# Fitting a nanobody to a helical patch on a V-type ATPase family protein

The target is a V-type ATPase 116kDa subunit family protein from Micromonospora, possibly just one domain of it.

Target sequence: MEEIAFPVLVGAALVEGVKFTYSQLGLFLERRRLSRQGEQPSTPEDLEIPSSIEVNGPLQLRDDVVEQHESEIQILHSLLRVSQNYENLDGREPQLRIVLGKAKSILDAVYGQEFRFGNGDDATFKVQNRLEDVHGKAVGADMGVINHGGHAEVDNQVLRVHESGEFTGARIDRVG

Starting nanobody: EVQLVESGGGLVQAGGSLRLSCVASGITGGLINMAWYRQPPGNERDWVATIFQDITDYADSVKGRFTVSRDNAKNTLYLQMNSLEPEDTATYYCWDFERRIWGQGTLVTVSS

Modelled complex:
């Protein structure tokens, strides 16, 4: 089985990722429908990209790529539509991650840029494993936000030992 | 190495039924994420139905009339088509999403 490369998203990032992806696939299909009717689709207005998704570089929607992937787009759009019960989304579910990962590959190809889905750098996020950082505020609850680079997880070990630290075990806190 | 072969197409009167089969050979891991498409004469391929693990979905034009299913013991994907209409005339293809391969197609002609 091929690896599931799509990250595990949580909270708002998961909902934003599903909504954004579904909306984009829908846009592609609408552009194809208009093209088949002899209309020239207009250039989309500014693309609203959720803060949990990073894109580096100019976005140029390539209709020829949309056409080449129309069959895949249709399937993925359909699968995301049946997954739109946002209250019960589970970002760990393998089927959802597979669908989102394949949709991301199409977004990358259509726009010519890599879309990096993540839980955001914006500090809507938490860390902590065992850490005992007792310096400022250390909260033992998980936060879903990691910027990674892979680094906001400052958490994995180190005991930052500061004399006036305080540990709170049941609070969700975000650090940015 | 992996091949998909559709069968079951033919000429049928409007209102009739057909069952298409798509038999896979050379596969391991089963037919997990599959779809049916059709290409009407002179047109592009259109999506018809998807079976993706345990989820199925259908194009609006065939909902209630077509049913997709599979039998992994036989490595076979099925499309049951009922209440056929002349607009259903097309070459029908099965598609393996994971392996990105098409079958060769089977022609369905629905006469009015």
């Amino acid at each position: 089985m091929e690896e599931i490369a799509f990250p595990v998203l949580v909270g708002a990032a998961l909902v934003e990722g599903v909504k954004f992806t579904y909306s984009q696939l829908g846009l592609f299909l609408e552009r194809r429908r208009l093209s088949r009717q002899g209309e020239q689709p207009s250039t989309p207005e500014d693309l609203e990209i959720p803060s949990s998704i990073e894109v580096n570089g100019p976005l140029q929607l390539r209709d020829d790529v949309v056409e080449q992937h129309e069959s895949e787009i249709q399937i993925l759009h359909s699968l995301l539509r049946v997954s739109q019960n946002y209250e019960n989304l589970d970002g760990r579910e393998p089927q959802l991650r597979i669908v989102l990962g394949k949709a991301k590959s199409i977004l990358d190809a259509v726009y010519g840029q890599e879309f990096r889905f993540g839980n955001g750098d914006d500090a809507t996020f938490k860390v902590q494993n065992r850490l005992e950082d007792v310096h400022g505020k250390a909260v033992g609850a998980d936060m879903g936000v990691i910027n990674h680079g892979g680094h906001a997880e400052v958490d994995n070990q180190v005991l930052r030992v500061h004399e006036s630290g305080e540990f709170t075990g049941a609070r969700i806190d975000r650090v940015g | 190495e992996v091949q998909l072969v559709e069968s079951g197409g033919g000429l049928v009167q409007a209102g009739g039924s057909l069952r298409l089969s798509c038999v896979a050979s050379g596969i391991t891991g089963g037919l997990i994420n599959m779809a049916w498409y059709r290409q009407p004469p002179g047109n592009e391929r259109d999506w018809v139905a998807t079976i993706f693990q345990d989820i199925t979905d259908y194009a609006d034009s065939v909902k209630g009339r077509f049913t997709v299913s599979r039998d992994n013991a036989k490595n076979t994907l099925y499309l049951q088509m009922n209440s056929l209409e002349p607009e259903d005339t097309a070459t029908y293809y099965c598609w393996d999403f994971e392996r990105r391969i098409w079958g060769q197609g089977t022609l369905v002609t629905v006469s009015s």

The site is mostly helical. Target I75, L76, L79, V82 and V99 offer a hydrophobic surface, with polar S78 and charged E72, R81 and K102 alongside. Residues are numbered sequentially along each chain, not by an antibody scheme.

All structures and outcomes here are computed, with no binding measurements behind them. Each round changes the best nanobody so far, called the baseline, and is judged against it.

## Round 1

Problem: Binder F52 rests on target L79, Q95 and V99, D57 engages target S78 and R81, and R100 pairs with target E72. What do F52H, D57N and R100Q do?

Solution: They are predicted to be deleterious, and the starting design stays. No reliable pose emerges, perhaps because two salt bridges and a hydrophobic ring go at once.

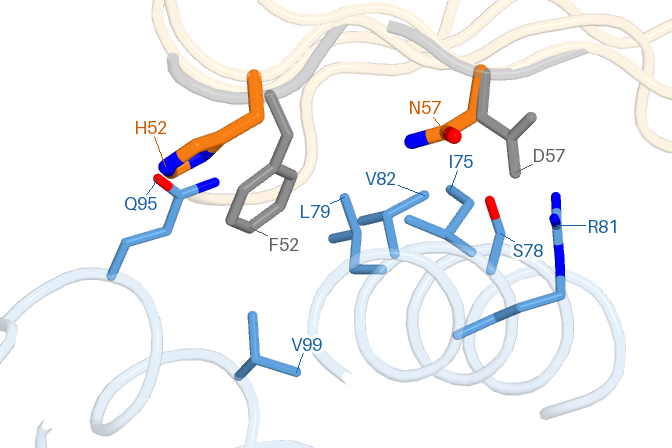
F52H and D57N on the baseline pose near target L79, R81 and V99, with old side chains gray, new ones orange and target residues blue. The close-ups each come from a single predicted structure, whose polar contacts are dashed; the text follows the consensus of the predictions, so the two can differ.

## Round 2

Problem: Binder T50 touches target L79, W95 touches target I75, and F97 spans target E72, I75, L76 and K102. How do T50I, W95Y and F97E fare?

Solution: This set is predicted to be deleterious and is dropped. Its placement is uncertain, but glutamate probably suits neither the hydrophobic surface nor target E72.

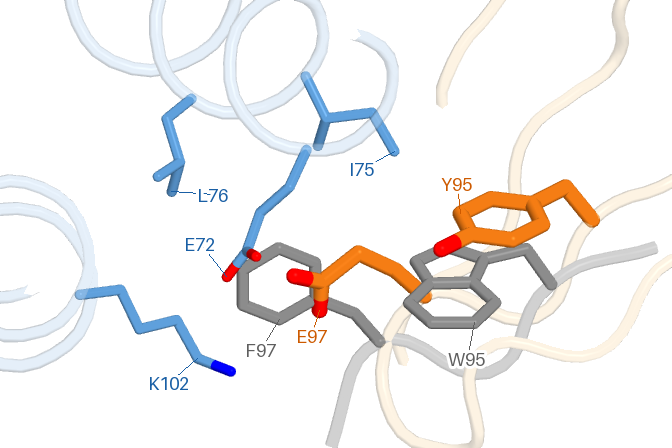
F97E and W95Y beside target E72, I75, L76 and K102.

## Round 3

Problem: In the binder's CDR1 loop, N33 has no steady contact, while Q53 in CDR2 leans on target Q95. What about N33L and Q53R?

Solution: The pair is predicted to be strongly beneficial and becomes the baseline. L33 settles against target I75 and L79, R53 still meets target Q95, and binder F52 gains target I98. Leucine covering hydrophobic surface is a plausible reason, though neither change is tested alone.

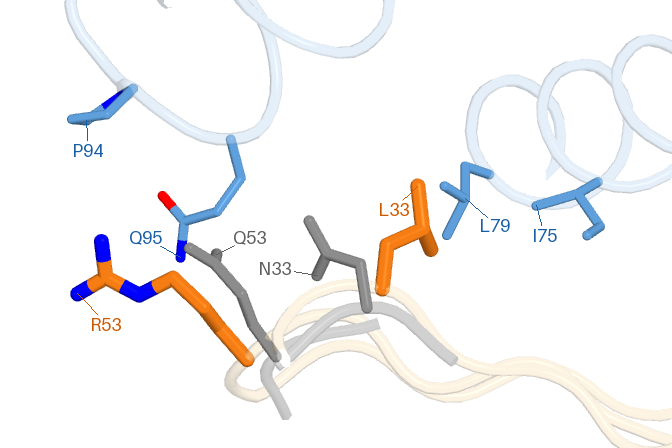
Q53R and N33L with target I75, L79, P94 and Q95.

## Round 4

Problem: Binder A35 sits against target I75, I55 grazes target L79, V82 and Q95, and D57 contacts target S78, R81 and V82. What follows from A35L, I55L and D57N?

Solution: The result is predicted to be strongly deleterious, with no dependable pose. Leucine may crowd position 35, and asparagine cannot keep the salt bridge to target R81.

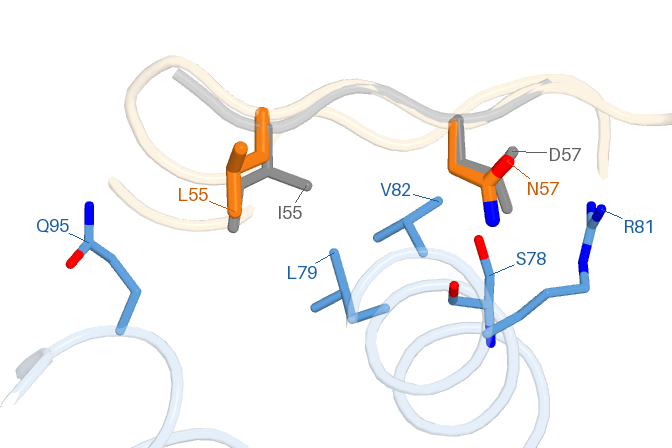
D57N and I55L on the baseline pose near target S78, R81 and V82.

## Round 5

Problem: In CDR3, binder F97 covers target E72, I75, L76 and K102, and E98 pairs with that same lysine. What happens with F97L and E98R?

Solution: The baseline holds, as these changes are predicted to be strongly deleterious. The variant cannot be placed reliably, but arginine facing target K102 would likely turn attraction into repulsion.

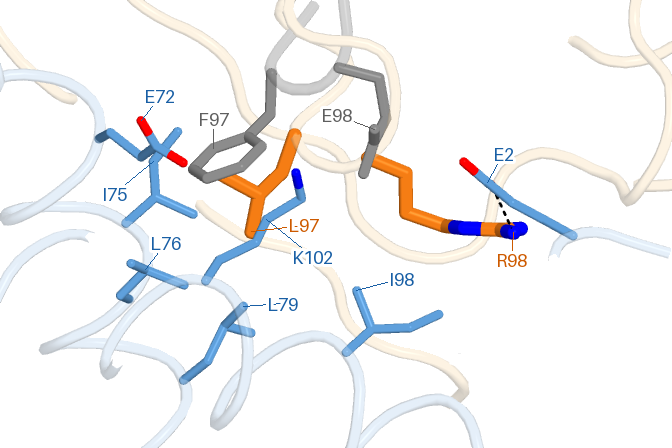
F97L and E98R among target E72, I75, L76 and K102.

## Round 6

Problem: Binder L33 lies on target I75 and L79, sharing I75 with binder F97. What if they trade side chains through L33F and F97L?

Solution: The swap is predicted to be neutral and is not kept. F33 reaches target L79, I98, V99 and K102, while L97 retains target E72, I75 and L76. The new ring may compensate for the lost one. Tolerance of L97 here also casts suspicion on E98R in round 5.

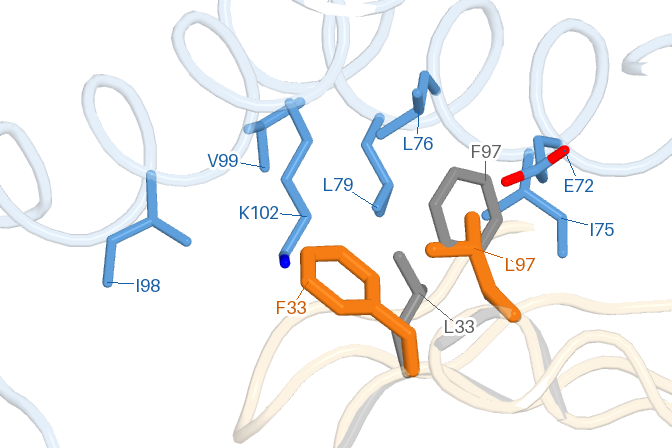
F97L and L33F near target I75, L79, I98 and K102, with the old binder laid onto the new pose.

## Round 7

Problem: Binder R53 touches target Q95, and R100 forms a salt bridge with target E72. Where do R53Y and R100E lead?

Solution: They are predicted to be strongly deleterious. No clear pose results; repulsion between binder E100 and target E72 is plausible, although the tyrosine may contribute.

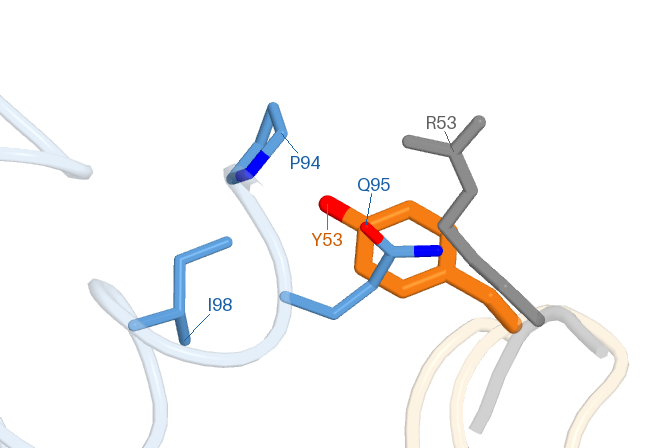
R53Y on the baseline pose beside target P94, Q95 and I98.

## Round 8

Problem: Binder I55 only brushes target L79, V82 and Q95, and Y58 makes a backbone hydrogen bond to target R81. What is the effect of I55G and Y58M?

Solution: It is predicted to be strongly deleterious, leaving the pose unresolved. Such light side-chain contacts do not explain why.

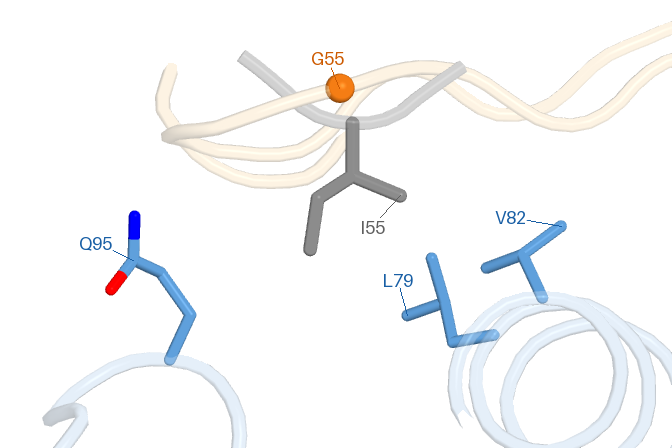
I55G on the baseline pose near target L79, V82 and Q95.

## Round 9

Problem: Binder L33 contacts target I75 and L79, and binder T50 also meets L79. How do L33Q and T50L compare?

Solution: This pair is predicted to be strongly deleterious and lacks a trustworthy pose. Glutamine probably gives up hydrophobic packing, and leucine may be too large for position 50.

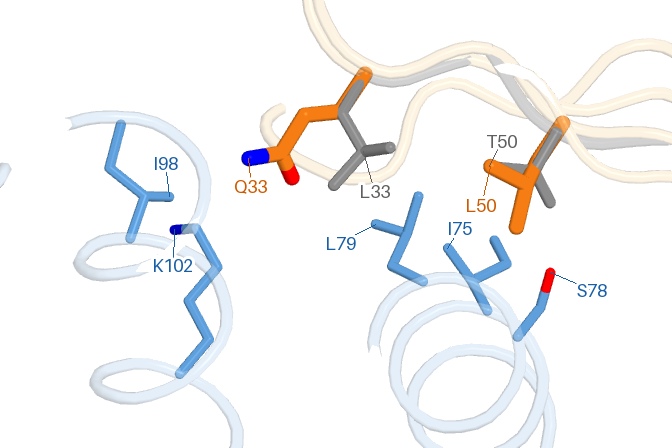
T50L and L33Q on the baseline pose by target I75, S78 and L79.

## Round 10

Problem: Binder A35 and F97 both press on target I75, with F97 also touching target E72. What do A35I and F97E bring?

Solution: Together they are predicted to be strongly deleterious. The geometry is uncertain, but two earlier suspects recur: bulk at position 35 and an acid near target E72.

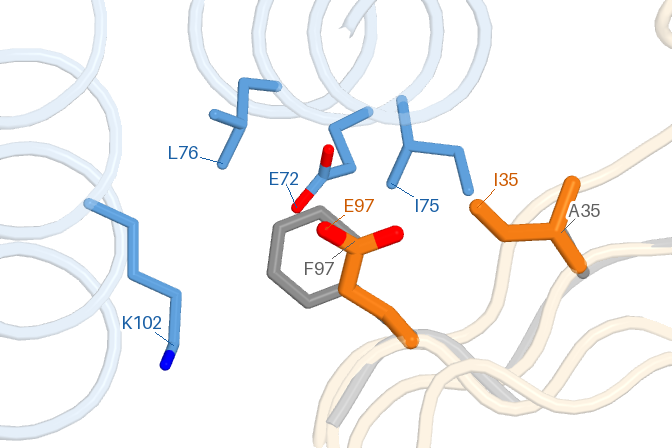
F97E and A35I on the baseline pose with target E72, I75, L76 and K102.

## Round 11

Problem: Binder A35 faces target I75, and E98 pairs with target K102. What comes of A35L and E98D?

Solution: The combination is predicted to be strongly deleterious, with no settled pose. Aspartate keeps the charge, so crowding at position 35 is a reasonable guess, though the shorter acid might also miss target K102.

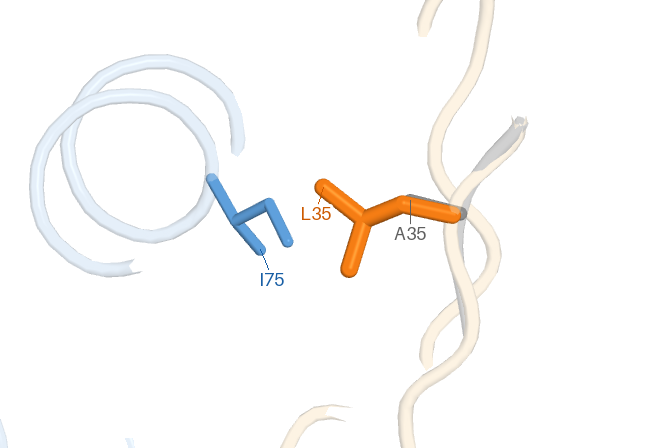
A35L on the baseline pose against target I75.

## Round 12

Problem: Binder A35 and F97 share target I75, while D57 bonds to target S78 and R81. How does the design respond to A35G, D57E and F97A?

Solution: The trio is predicted to be beneficial and is carried forward. G35 and A97 only skim target I75, while E57 keeps the bridge to target R81 and rests on S78 and V82. Binder T50 gains target I75 and a hydrogen bond to S78, and L33 trades target L79 for K102. Smaller side chains may let the helix sit differently, but no change is isolated.

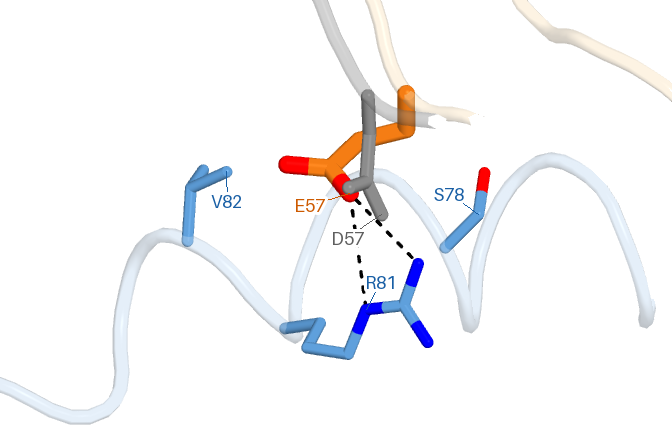
D57E with target S78, R81 and V82.

## Round 13

Problem: Binder M34 hardly reaches target I75, whereas T50 contacts target I75, S78 and L79. What about M34F and T50G?

Solution: These changes are predicted to be strongly deleterious, and no convincing pose appears. Glycine removes threonine's hydroxyl and packing surface, while phenylalanine might disturb the nanobody's core.

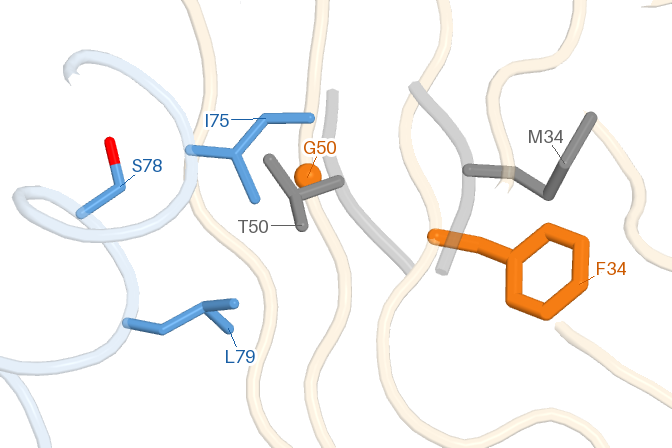
T50G and M34F near target I75, S78 and L79.

## Round 14

Problem: Binder W95 lies against target S71 and I75, and E98 bridges to target K102. What do W95T and E98V do?

Solution: Predicted to be strongly beneficial, both enter the baseline. T95 just grazes target I75, and V98 meets target I98. Binder I32 also gains target I98, while L33 leaves target K102 and adds L76 and V99. Broader hydrophobic contact may outweigh the lost salt bridge, though the two changes cannot be separated.

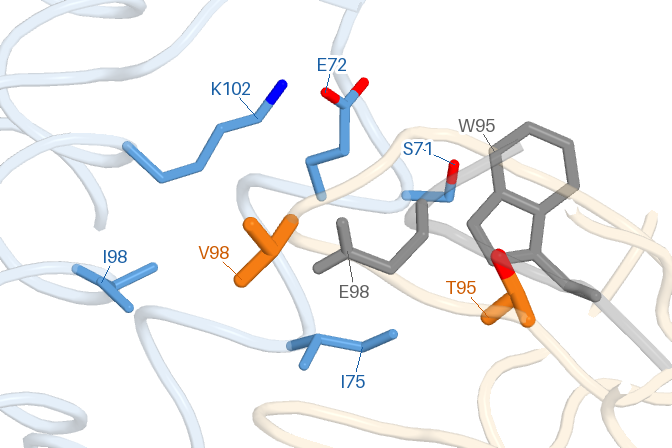
W95T and E98V beside target S71, I75, I98 and K102.

## Round 15

Problem: Binder G35 skims target I75, E57 rests on target S78 and V82, and V98 touches target I98. What if G35A, E57D and V98E restore the starting residues?

Solution: The reversal is predicted to be strongly deleterious. A35 again contacts target I75, D57 bonds to target S78 and R81, and E98 pairs with target K102. However, binder I32 loses target I98, L33 loses target V99, and T50 loses its hydrogen bond to target S78. The restored salt bridges apparently cannot compensate.

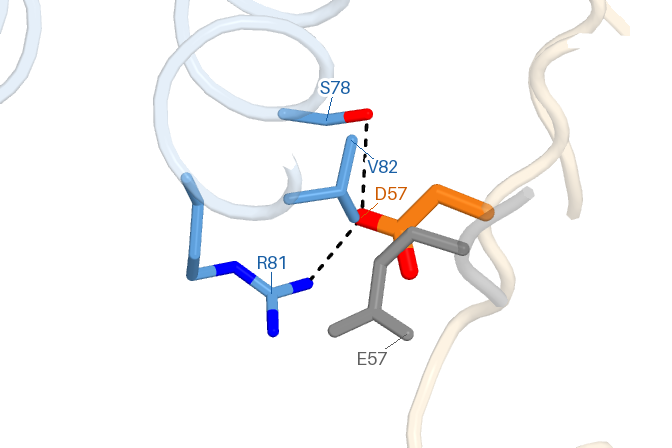
E57D with target S78, R81 and V82.

## Round 16

Problem: Binder L33 nestles among target I75, L76 and V99, and R53 now pairs with target E93. How do L33F and R53Q fare?

Solution: They are predicted to be strongly deleterious, and the placement is unclear. Glutamine forfeits a salt bridge. Phenylalanine, tolerated alongside F97L in round 6, may fit this remodelled interface less well.

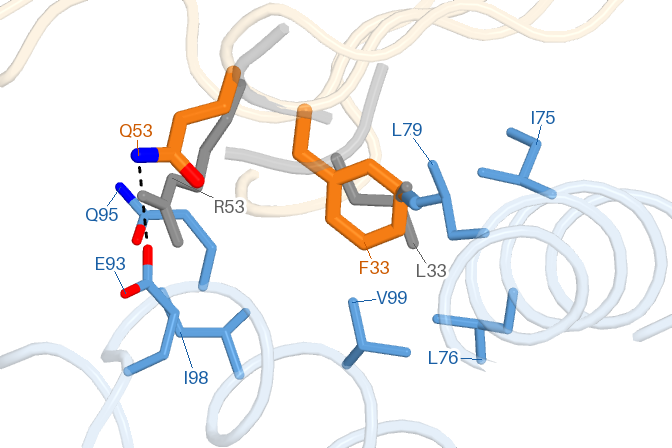
L33F and R53Q near target I75, L76, E93 and V99.

## Round 17

Problem: Binder L31 brushes target Q95, L33 contacts target I75, L76 and V99, and E57 meets target S78 and V82. What follows from L31F, L33F and E57D?

Solution: The baseline stays, since this set is predicted to be strongly deleterious. Without a reliable pose the cause is open, although L33F and E57D each appeared in a recent setback.

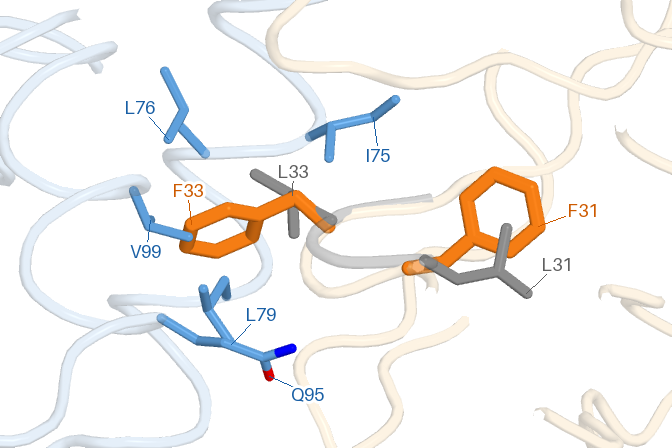
L33F and L31F on the baseline pose near target I75, L76, Q95 and V99.

## What this target wants

The best design comes from round 14 and carries N33L, A35G, Q53R, D57E, W95T, F97A and E98V. Together these are predicted to be strongly beneficial relative to the start, and the interface is modelled with confidence.

Final sequence: EVQLVESGGGLVQAGGSLRLSCVASGITGGLILMGWYRQPPGNERDWVATIFRDITEYADSVKGRFTVSRDNAKNTLYLQMNSLEPEDTATYYCTDAVRRIWGQGTLVTVSS

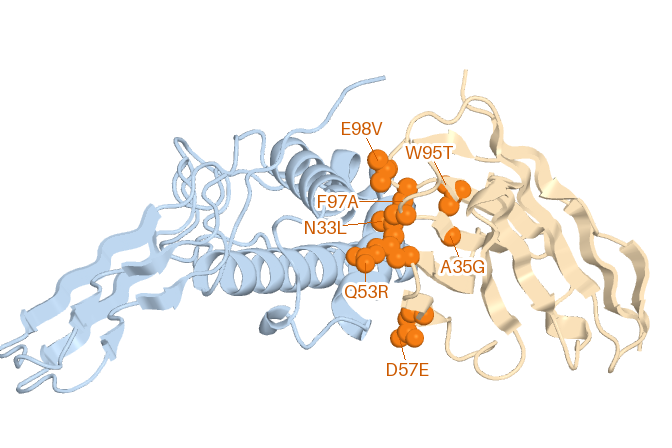
The final complex, with the target pale blue, the binder pale orange and side chains that differ from the start as orange spheres.

The predictions favor hydrophobic coverage of the helices: binder L33 on target I75, L76 and V99, binder F52 on target L79, L96 and V99, and binder I32 and V98 on target I98. Around target I75 they favor small side chains, namely binder G35, T95 and A97, with T50 hydrogen-bonding to target S78. The binder's framework aromatics Y37, W47 and W102, never varied, lie along the same helix.

At the rim, the predictions favor complementary charge, pairing binder E44, R53 and R100 with target R36, E93 and E72 respectively. Binder E57 rests on target S78 and V82, and a salt bridge to target K102 appears dispensable.

They disfavor bulk at binder position 35, a polar residue at 33, replacing T50, and acids at 97 or 100 near target E72. Because every round combines changes, these preferences remain inferences.